# A helical minibinder against Thermoanaerobacterium NusG

The starting design was a 65-residue minibinder that laid two helices across the strands and adjoining loops near the C-terminus of the transcription termination/antitermination protein NusG from Thermoanaerobacterium.

Target sequence: MIETKEKPKWYAVQTLTNHENKVKQKIDMIIQNGTYKNLILRAEVPTQKETVRQNGKIKEVEKKLLPSYVLVKMVMTRDTWYVIRNIKGVVGYVGPDRQPVPLSNEELRRIFVYDTENYGLFNVNDNVLVKDGPFTGCIGTVKELNKNGVSVYLTMFDRETKVDFNYEQLEKIS

Starting binder sequence: SEELAEEYRRRAERFAERFAARQFRLARALQAGRISSEEVHRRSREYMRRFEWQLEQLGEELAAQ

In silico complex, binder last:
């Protein structure tokens, strides 16, 4: 059996308006059934929290960052292209002549940083304070942003150490 | 004894609380624009070294019991 060396990438899939979550749900089912194991990995409808005033009260709502789009992490092959393309509510892939073009790392960073309140709070080289856990009180700088957390450089015992944190454990201080 | 070890544990916790309080005040000063990022990191390293020294002294004191 030949192992593919192709890495999964993120693609933007255009949907009919208000079909984004339905398309995501169908992709999630395809992922769960295992037919495309290691080929179709994730689907996301990116949102951000937005503060609105209603009748003099302030409340927080989630608003779609990219209306009419679902982001899909996948290895692009003829079969994976086809199965996503044929989902009810999918218009097509973003790219020249509807040929899929993967999102750049810069685009991914901006989109997923804005997708959740935690992603939007941090950038590489930000100063952060640890507010929970065994490193409470430590001040460091953000090294890397990951989907599930943040890698931070801390100086301990005169050594610089990279420590991974959940977003909830950190506060941006600059 | 267990009581002695617990006493040293409580002392270390108080040092950790003081350290955290100093660090939180640094963070607030930076957020308010009262000190620079460079100054925050300089003072944070000083407070960290002091805290590390305090823990080291406690460990040596307990080992001498």
């Amino acid at each position: 059996m030949i192992e593919t060396k192709e890495k999964p990438k993120w693609y933007a899939v255009q949907t009919l308006t208000n079909h984004e979550n339905k398309v995501k749900q169908k992709i999630d089912m395809i992922i769960q059934n295992g037919t495309y194991k290691n080929l179709i990995l994730r689907a996301e409808v990116p949102t951000q929290k937005e503060t609105v005033r209603q009748n003099g009260k302030i409340k927080e709502v989630e608003k779609k960052l990219l209306p009419s789009y679902v982001l899909v992490k996948m290895v692009m092959t003829r079969d994976t292209w086809y199965v996503i393309r044929n989902i009810k509510g999918v218009v097509g892939y973003v790219g020249p002549d509807r040929q899929p073009v993967p999102l750049s790392n810069e685009e991914l960073r901006r989109i997923f940083v804005y997708d959740t309140e935690n992603y939007g709070l941090f950038n590489v080289n930000d100063n952060v304070l640890v507010k929970d856990g065994p490193f409470t009180g430590c001040i460091g700088t953000v090294k890397e942003l990951n989907k599930n957390g943040v890698s931070v450089y801390l100086t301990m015992f005169d050594r610089e150490t990279k420590v991974d944190f959940n977003y909830e454990q950190l506060e941006k201080i600059s | 004894s267990e009581e002695l070890a617990e006493e040293y544990r409580r002392r270390a916790e108080r040092f950790a609380e003081r350290f955290a309080a100093r660090q939180f005040r640094l963070a607030r000063a930076l957020q308010a624009g009262r000190i620079s990022s460079e100054e925050v990191h300089r003072r944070s390293r000083e407070y960290m070294r002091r805290f590390e020294w305090q823990l080291e002294q406690l460990g040596e004191e307990l080992a001498a019991q």

All structures and binding effects described here were computed, and none was measured. Residues numbered above 100 belong to the target and the rest to the binder.

On helix 1, F19, F24, L26, A27 and L30 covered a largely nonpolar target patch that included L129, G137, I139 and I173. Q23 hydrogen-bonded to the backbone of G137, while R28 and Q31 engaged E171. Helix 2 placed V40 and S44 against I139 and offered hydrogen bonds from S37 and H41 to N127. Farther along, R49 formed a salt bridge with D158 and E52 bonded to the backbone of F157.

## Round 1: L30→F

L30→F left predicted affinity about the same. The ring met the target's I173 and S174, as leucine had. Elsewhere, A20 reached T136, but Q31 lost a bond to the K172 backbone and V40 lost touch with I139. The starting design was kept.

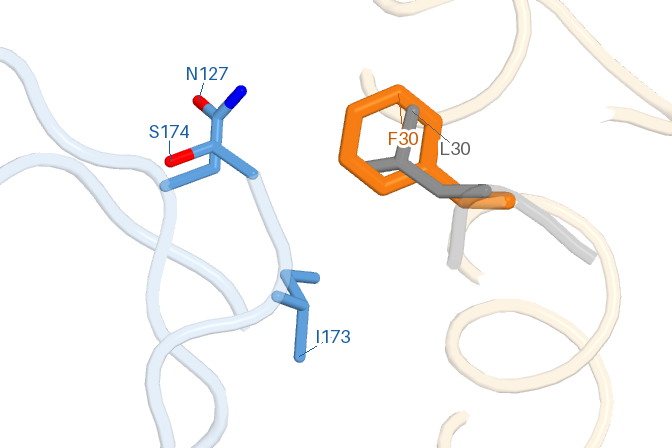
L30→F near the target's N127, I173 and S174, with the old side chain gray, the new one orange and target residues blue. Dashes in these pictures mark polar contacts in a single prediction; the description keeps to bonds found in a majority of the models.

## Round 2: Q23→N/R45→N

With Q23→N/R45→N, predicted affinity was higher. The shorter amide at 23 kept the hydrogen bond to the target's G137 backbone and still lay against I139. On helix 2, N45 met T155, where arginine had found no lasting partner. Either could account for the gain, and both were carried forward.

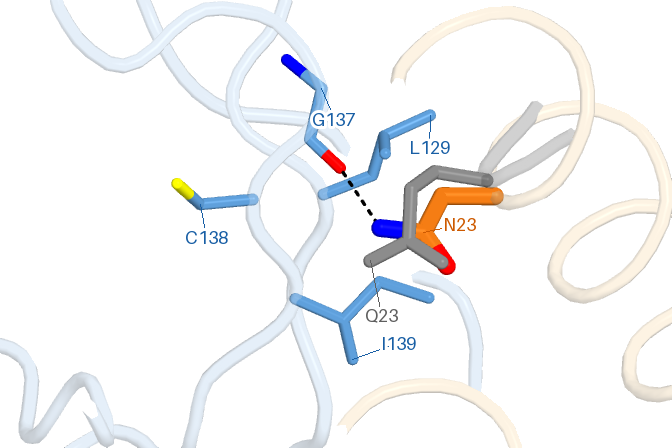
Q23→N beside the target's L129, G137, C138 and I139.

## Round 3: V40→L

V40→L raised predicted affinity. Valine had touched only the target's I139, whereas leucine also reached N127 and I173. The longer side chain probably filled the space between them better, even though H41 lost contact with G140. This became the best design so far.

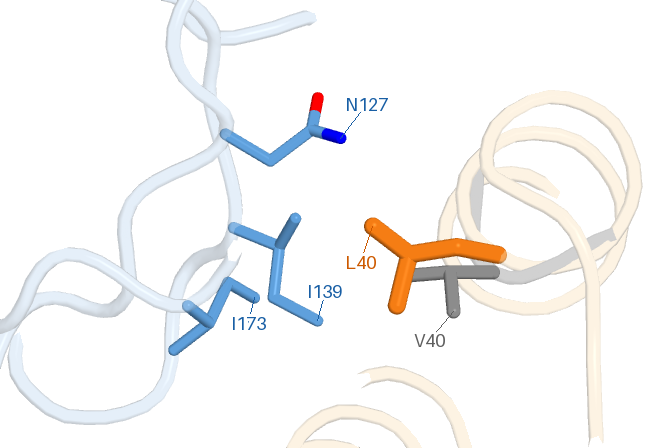
V40→L among the target's N127, I139 and I173.

## Round 4: F19→W/N23→D/Q31→M

Predicted affinity was much lower with F19→W/N23→D/Q31→M, and no reliable complex emerged. The replacements enlarged the ring beside the target's C138, put a charge by the G137 backbone and removed the amide bonded to E171. Any of these could have hurt, and none was kept.

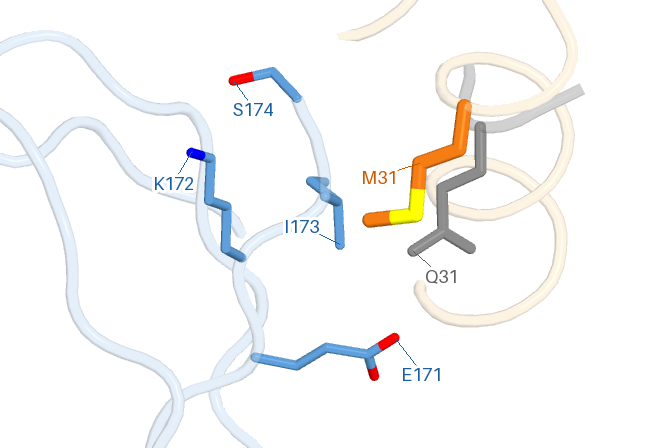
Q31→M by the target's E171, K172, I173 and S174, with the variant laid onto the earlier design's pose.

## Round 5: Q31→M

Q31→M alone made predicted affinity much lower, again leaving the binder's placement uncertain. Glutamine had both rested against the target's I173 and hydrogen-bonded to E171. Methionine can offer a similar nonpolar surface but cannot donate that bond, which suggests the amide mattered. Q31 stayed.

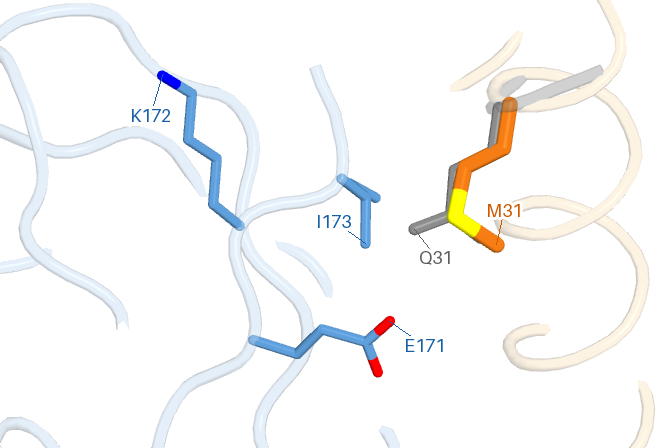
Q31→M superposed on the earlier design's pose, near the target's E171, K172 and I173.

## Round 6: E52→D

E52→D lowered predicted affinity. Aspartate still touched the target's F157 but no longer hydrogen-bonded to its backbone. With the charge unchanged, the likely cause was the shorter reach of the carboxylate. Glutamate was retained.

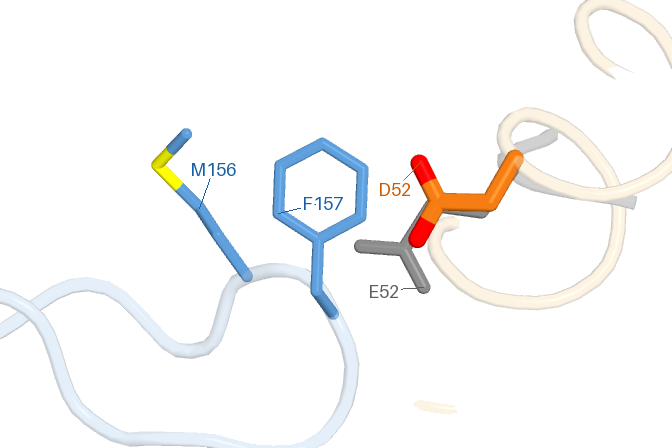
E52→D next to the target's M156 and F157.

## Round 7: L30→F/E56→M/G59→A

Predicted affinity rose with L30→F/E56→M/G59→A, and this variant became the best design so far. F30 now reached the target's N127 as well as I173 and S174, while F19 gained contact with G137 and A20 with T136. Positions 56 and 59 had no steady target contact before or after, though alanine generally stabilizes a helix relative to glycine. Since L30→F had been neutral in the starting design, the ring cannot simply be given the credit.

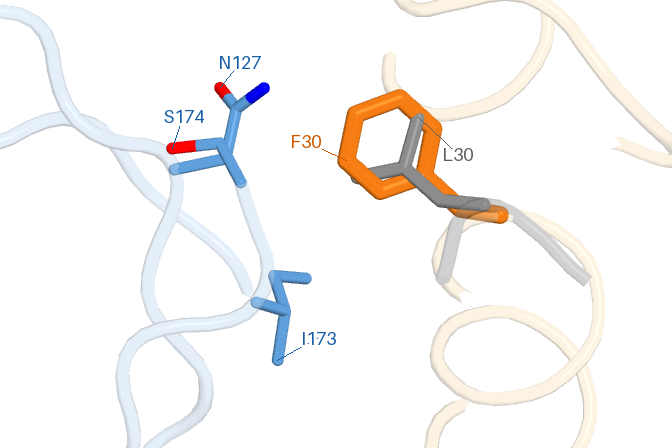
L30→F alongside the target's N127, I173 and S174.

## Round 8: F24→A/R49→I

F24→A/R49→I gave much lower predicted affinity and no dependable binding mode. Alanine removed the ring that had covered the target's L129, and isoleucine removed a positive charge that only grazed D158 in this background. The lost ring seems the likelier cause, but the two were not separated. Both were dropped.

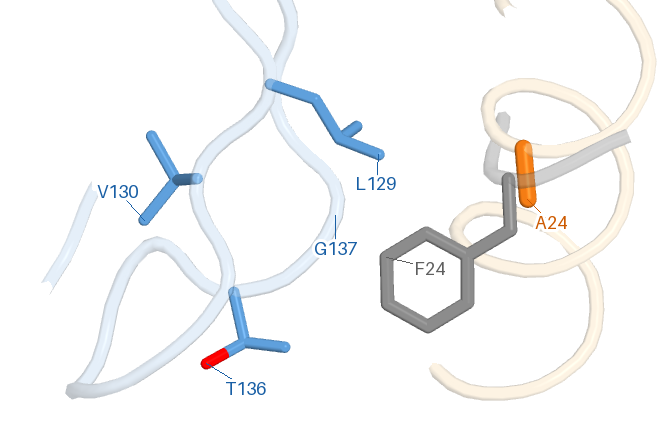
F24→A near the target's L129, V130, T136 and G137.

## Round 9: A20→L/S44→T

For A20→L/S44→T, predicted affinity fell sharply, and the complex could not be modelled with confidence. A20 had sat against the target's T136 and S44 against I139. Both replacements added bulk where small residues already made contact, so crowding at either site is plausible. Neither was kept.

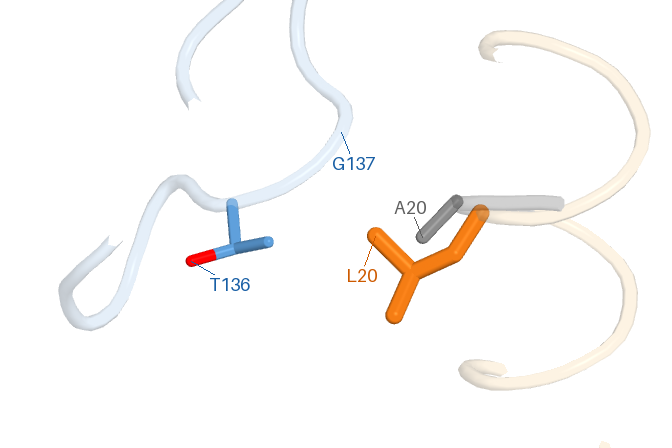
A20→L facing the target's T136 and G137.

## Round 10: A29→E

Predicted affinity was essentially unchanged by A29→E. Neither side chain made steady contact with the target, which probably explains why the added charge was tolerated. The best design so far kept its alanine.

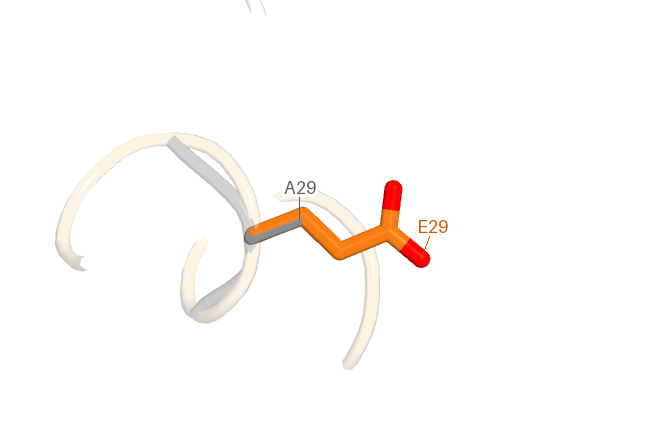
A29→E, with no target residue close enough to be drawn.

## Round 11: F19→Y/R28→Q

F19→Y/R28→Q resulted in lower predicted affinity and was set aside. Tyrosine stayed against the target's C138 but lost G137, and neighboring A20 lost T136. Neutral Q28 made no lasting contact where arginine had formed a salt bridge with E171. Poorer packing, the missing charge pair or both may have been responsible.

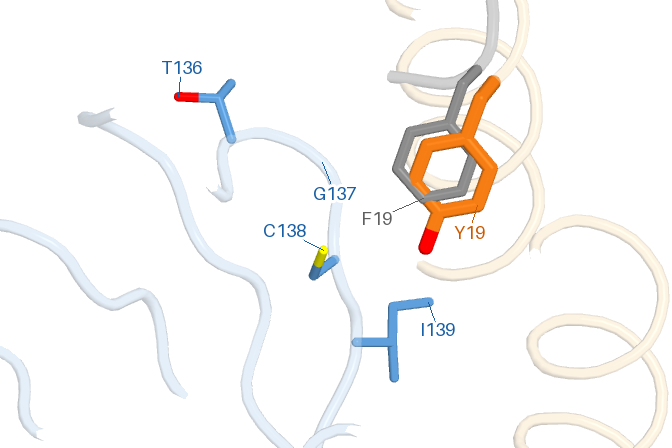
F19→Y by the target's T136, G137, C138 and I139.

## Round 12: N23→I/N45→E

Predicted affinity was far lower after N23→I/N45→E, with no trustworthy pose. Isoleucine has no polar group to continue asparagine's hydrogen bond to the target's G137 backbone. Glutamate brought a negative charge to the position that had touched T155. The harm could not be assigned to either, and both asparagines stayed.

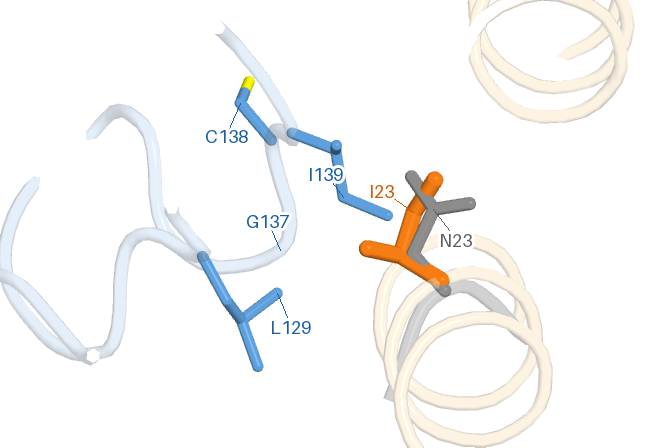
N23→I overlaid on the earlier design's pose, beside the target's L129, G137, C138 and I139.

## Round 13: S37→Y/E52→K/M56→I

S37→Y/E52→K/M56→I sharply lowered predicted affinity. Tyrosine leaned on the target's N127 without making serine's hydrogen bond. Lysine still touched F157 but lost both the bond to its backbone and the contact with M156, while position 56 remained off the interface. Mere contact apparently did not substitute for hydrogen bonding, and the variant was discarded.

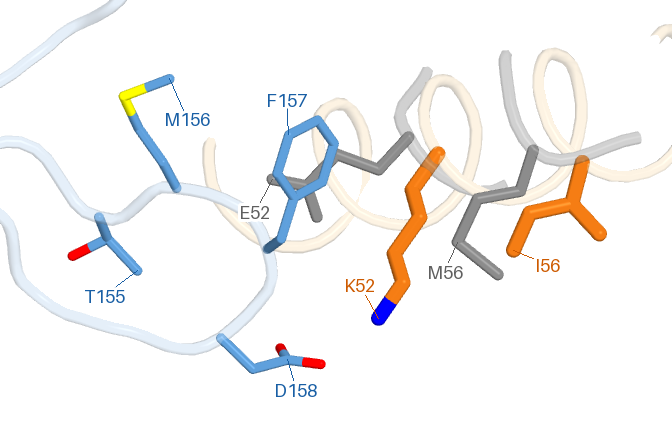
E52→K and M56→I, shown with the target's T155, M156, F157 and D158.

## Round 14: F30→H/Q31→M

With F30→H/Q31→M, predicted affinity was lower, so neither was adopted. Histidine hydrogen-bonded to the target's N127 and kept I173 but lost S174, and H41 gained packing against N127. M31 touched I173 without bonding to E171. The drop was milder than for Q31→M alone in an earlier background, so the cost of losing that amide may depend on the surrounding residues.

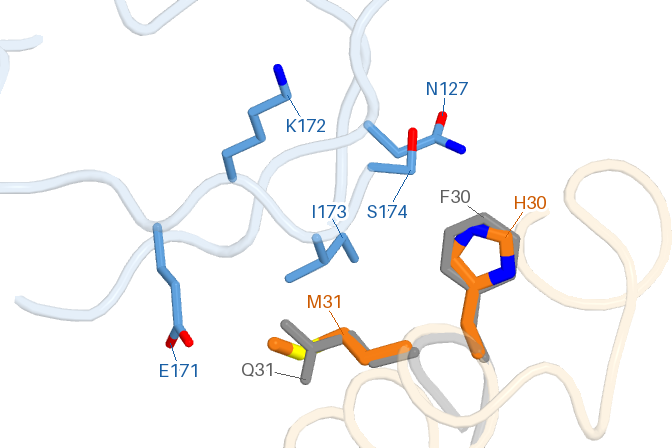
F30→H and Q31→M near the target's N127, E171, K172, I173 and S174.

## Round 15: A20→G/N23→Q/F30→M

A20→G/N23→Q/F30→M also lowered predicted affinity. Glycine gave up the target's T136, glutamine kept the G137 backbone bond but left I139, and methionine retained only I173. F19 lost C138 as well. New contacts from Q31 to the K172 backbone and from H41 to N127 apparently did not offset the thinner packing, and the best design so far stood.

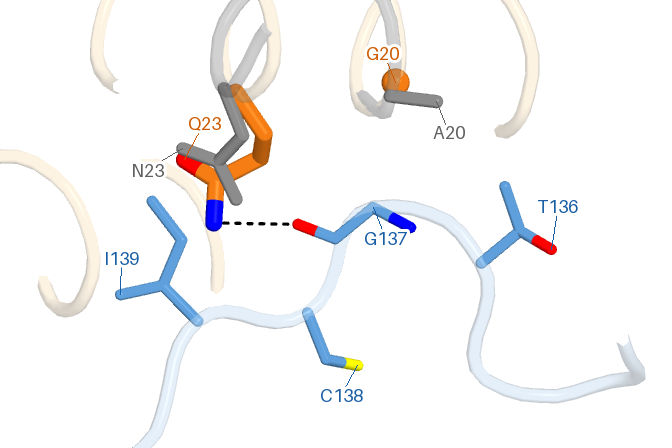
N23→Q and A20→G beside the target's T136, G137, C138 and I139.

## Round 16: A27→D

Predicted affinity was much lower with A27→D, and the binder had no well-defined placement. Alanine's methyl group had rested on the target's I173. Aspartate would probably bury a larger, charged group against that nonpolar surface, close to the like-charged E171. Alanine was retained.

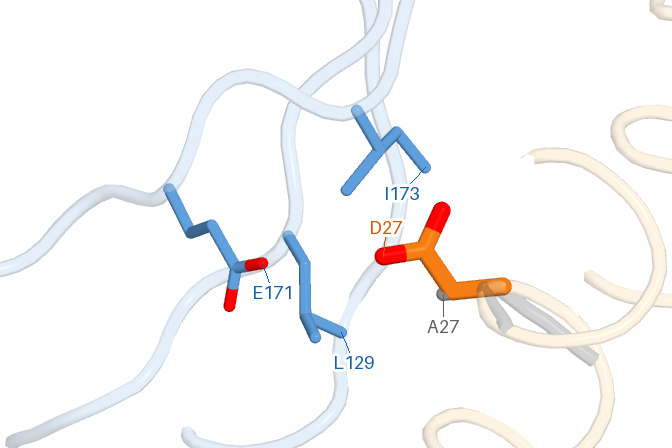
A27→D placed on the earlier design's pose, near the target's L129, E171 and I173.

## Round 17: S37→N/Y47→H

S37→N/Y47→H gave higher predicted affinity, and both were carried forward. Asparagine hydrogen-bonded to the target's N127 just as serine had, and neither residue at 47 made steady target contact. The contacts do not explain the gain.

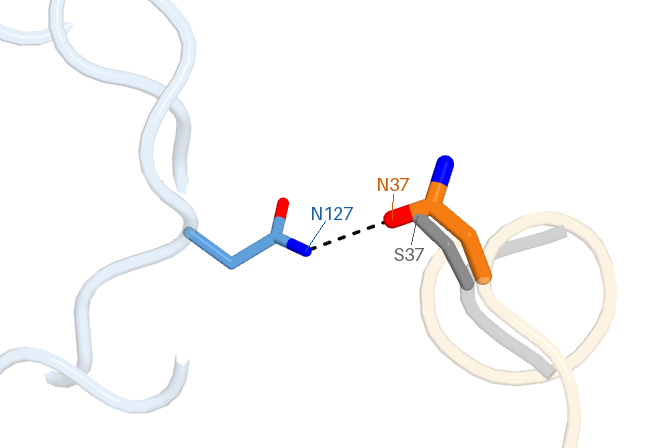
S37→N next to the target's N127.

## The resulting design

The best design overall came from round 17 and carried Q23→N/L30→F/S37→N/V40→L/R45→N/Y47→H/E56→M/G59→A. Its predicted affinity was much higher than that of the starting design, and its interface was modelled with confidence.

Final binder sequence: SEELAEEYRRRAERFAERFAARNFRLARAFQAGRISNEELHRRSNEHMRRFEWQLMQLAEELAAQ

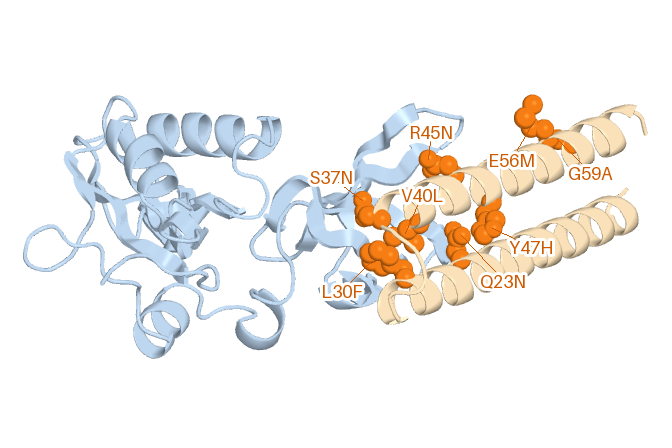
The whole final complex, with the target pale blue, the binder pale orange and side chains that differ from the start as orange spheres.

## What this target wants from a binder

The predictions favored close nonpolar packing over the target's L129, I139 and I173. Leucine at binder position 40 and alanine at 27 had the most direct support, each from a single replacement. The best design also kept phenylalanines at 19, 24 and 30 and small residues at 20 and 44, although that evidence came from combined replacements.

Around this patch, the predictions favored polar side chains of suitable reach. Q31 to the target's E171 and E52 to the F157 backbone were the best supported. The others were N23 to the G137 backbone, N37 and H41 to N127, N45 against T155, and salt bridges from R28 to E171 and R49 to D158.

The predictions argued against aspartate at binder positions 27 and 52 and against methionine at 31. Less certainly, they disfavored removing the ring at 24, enlarging 20 or 44, and giving up the hydrogen bonds at 23 or 37.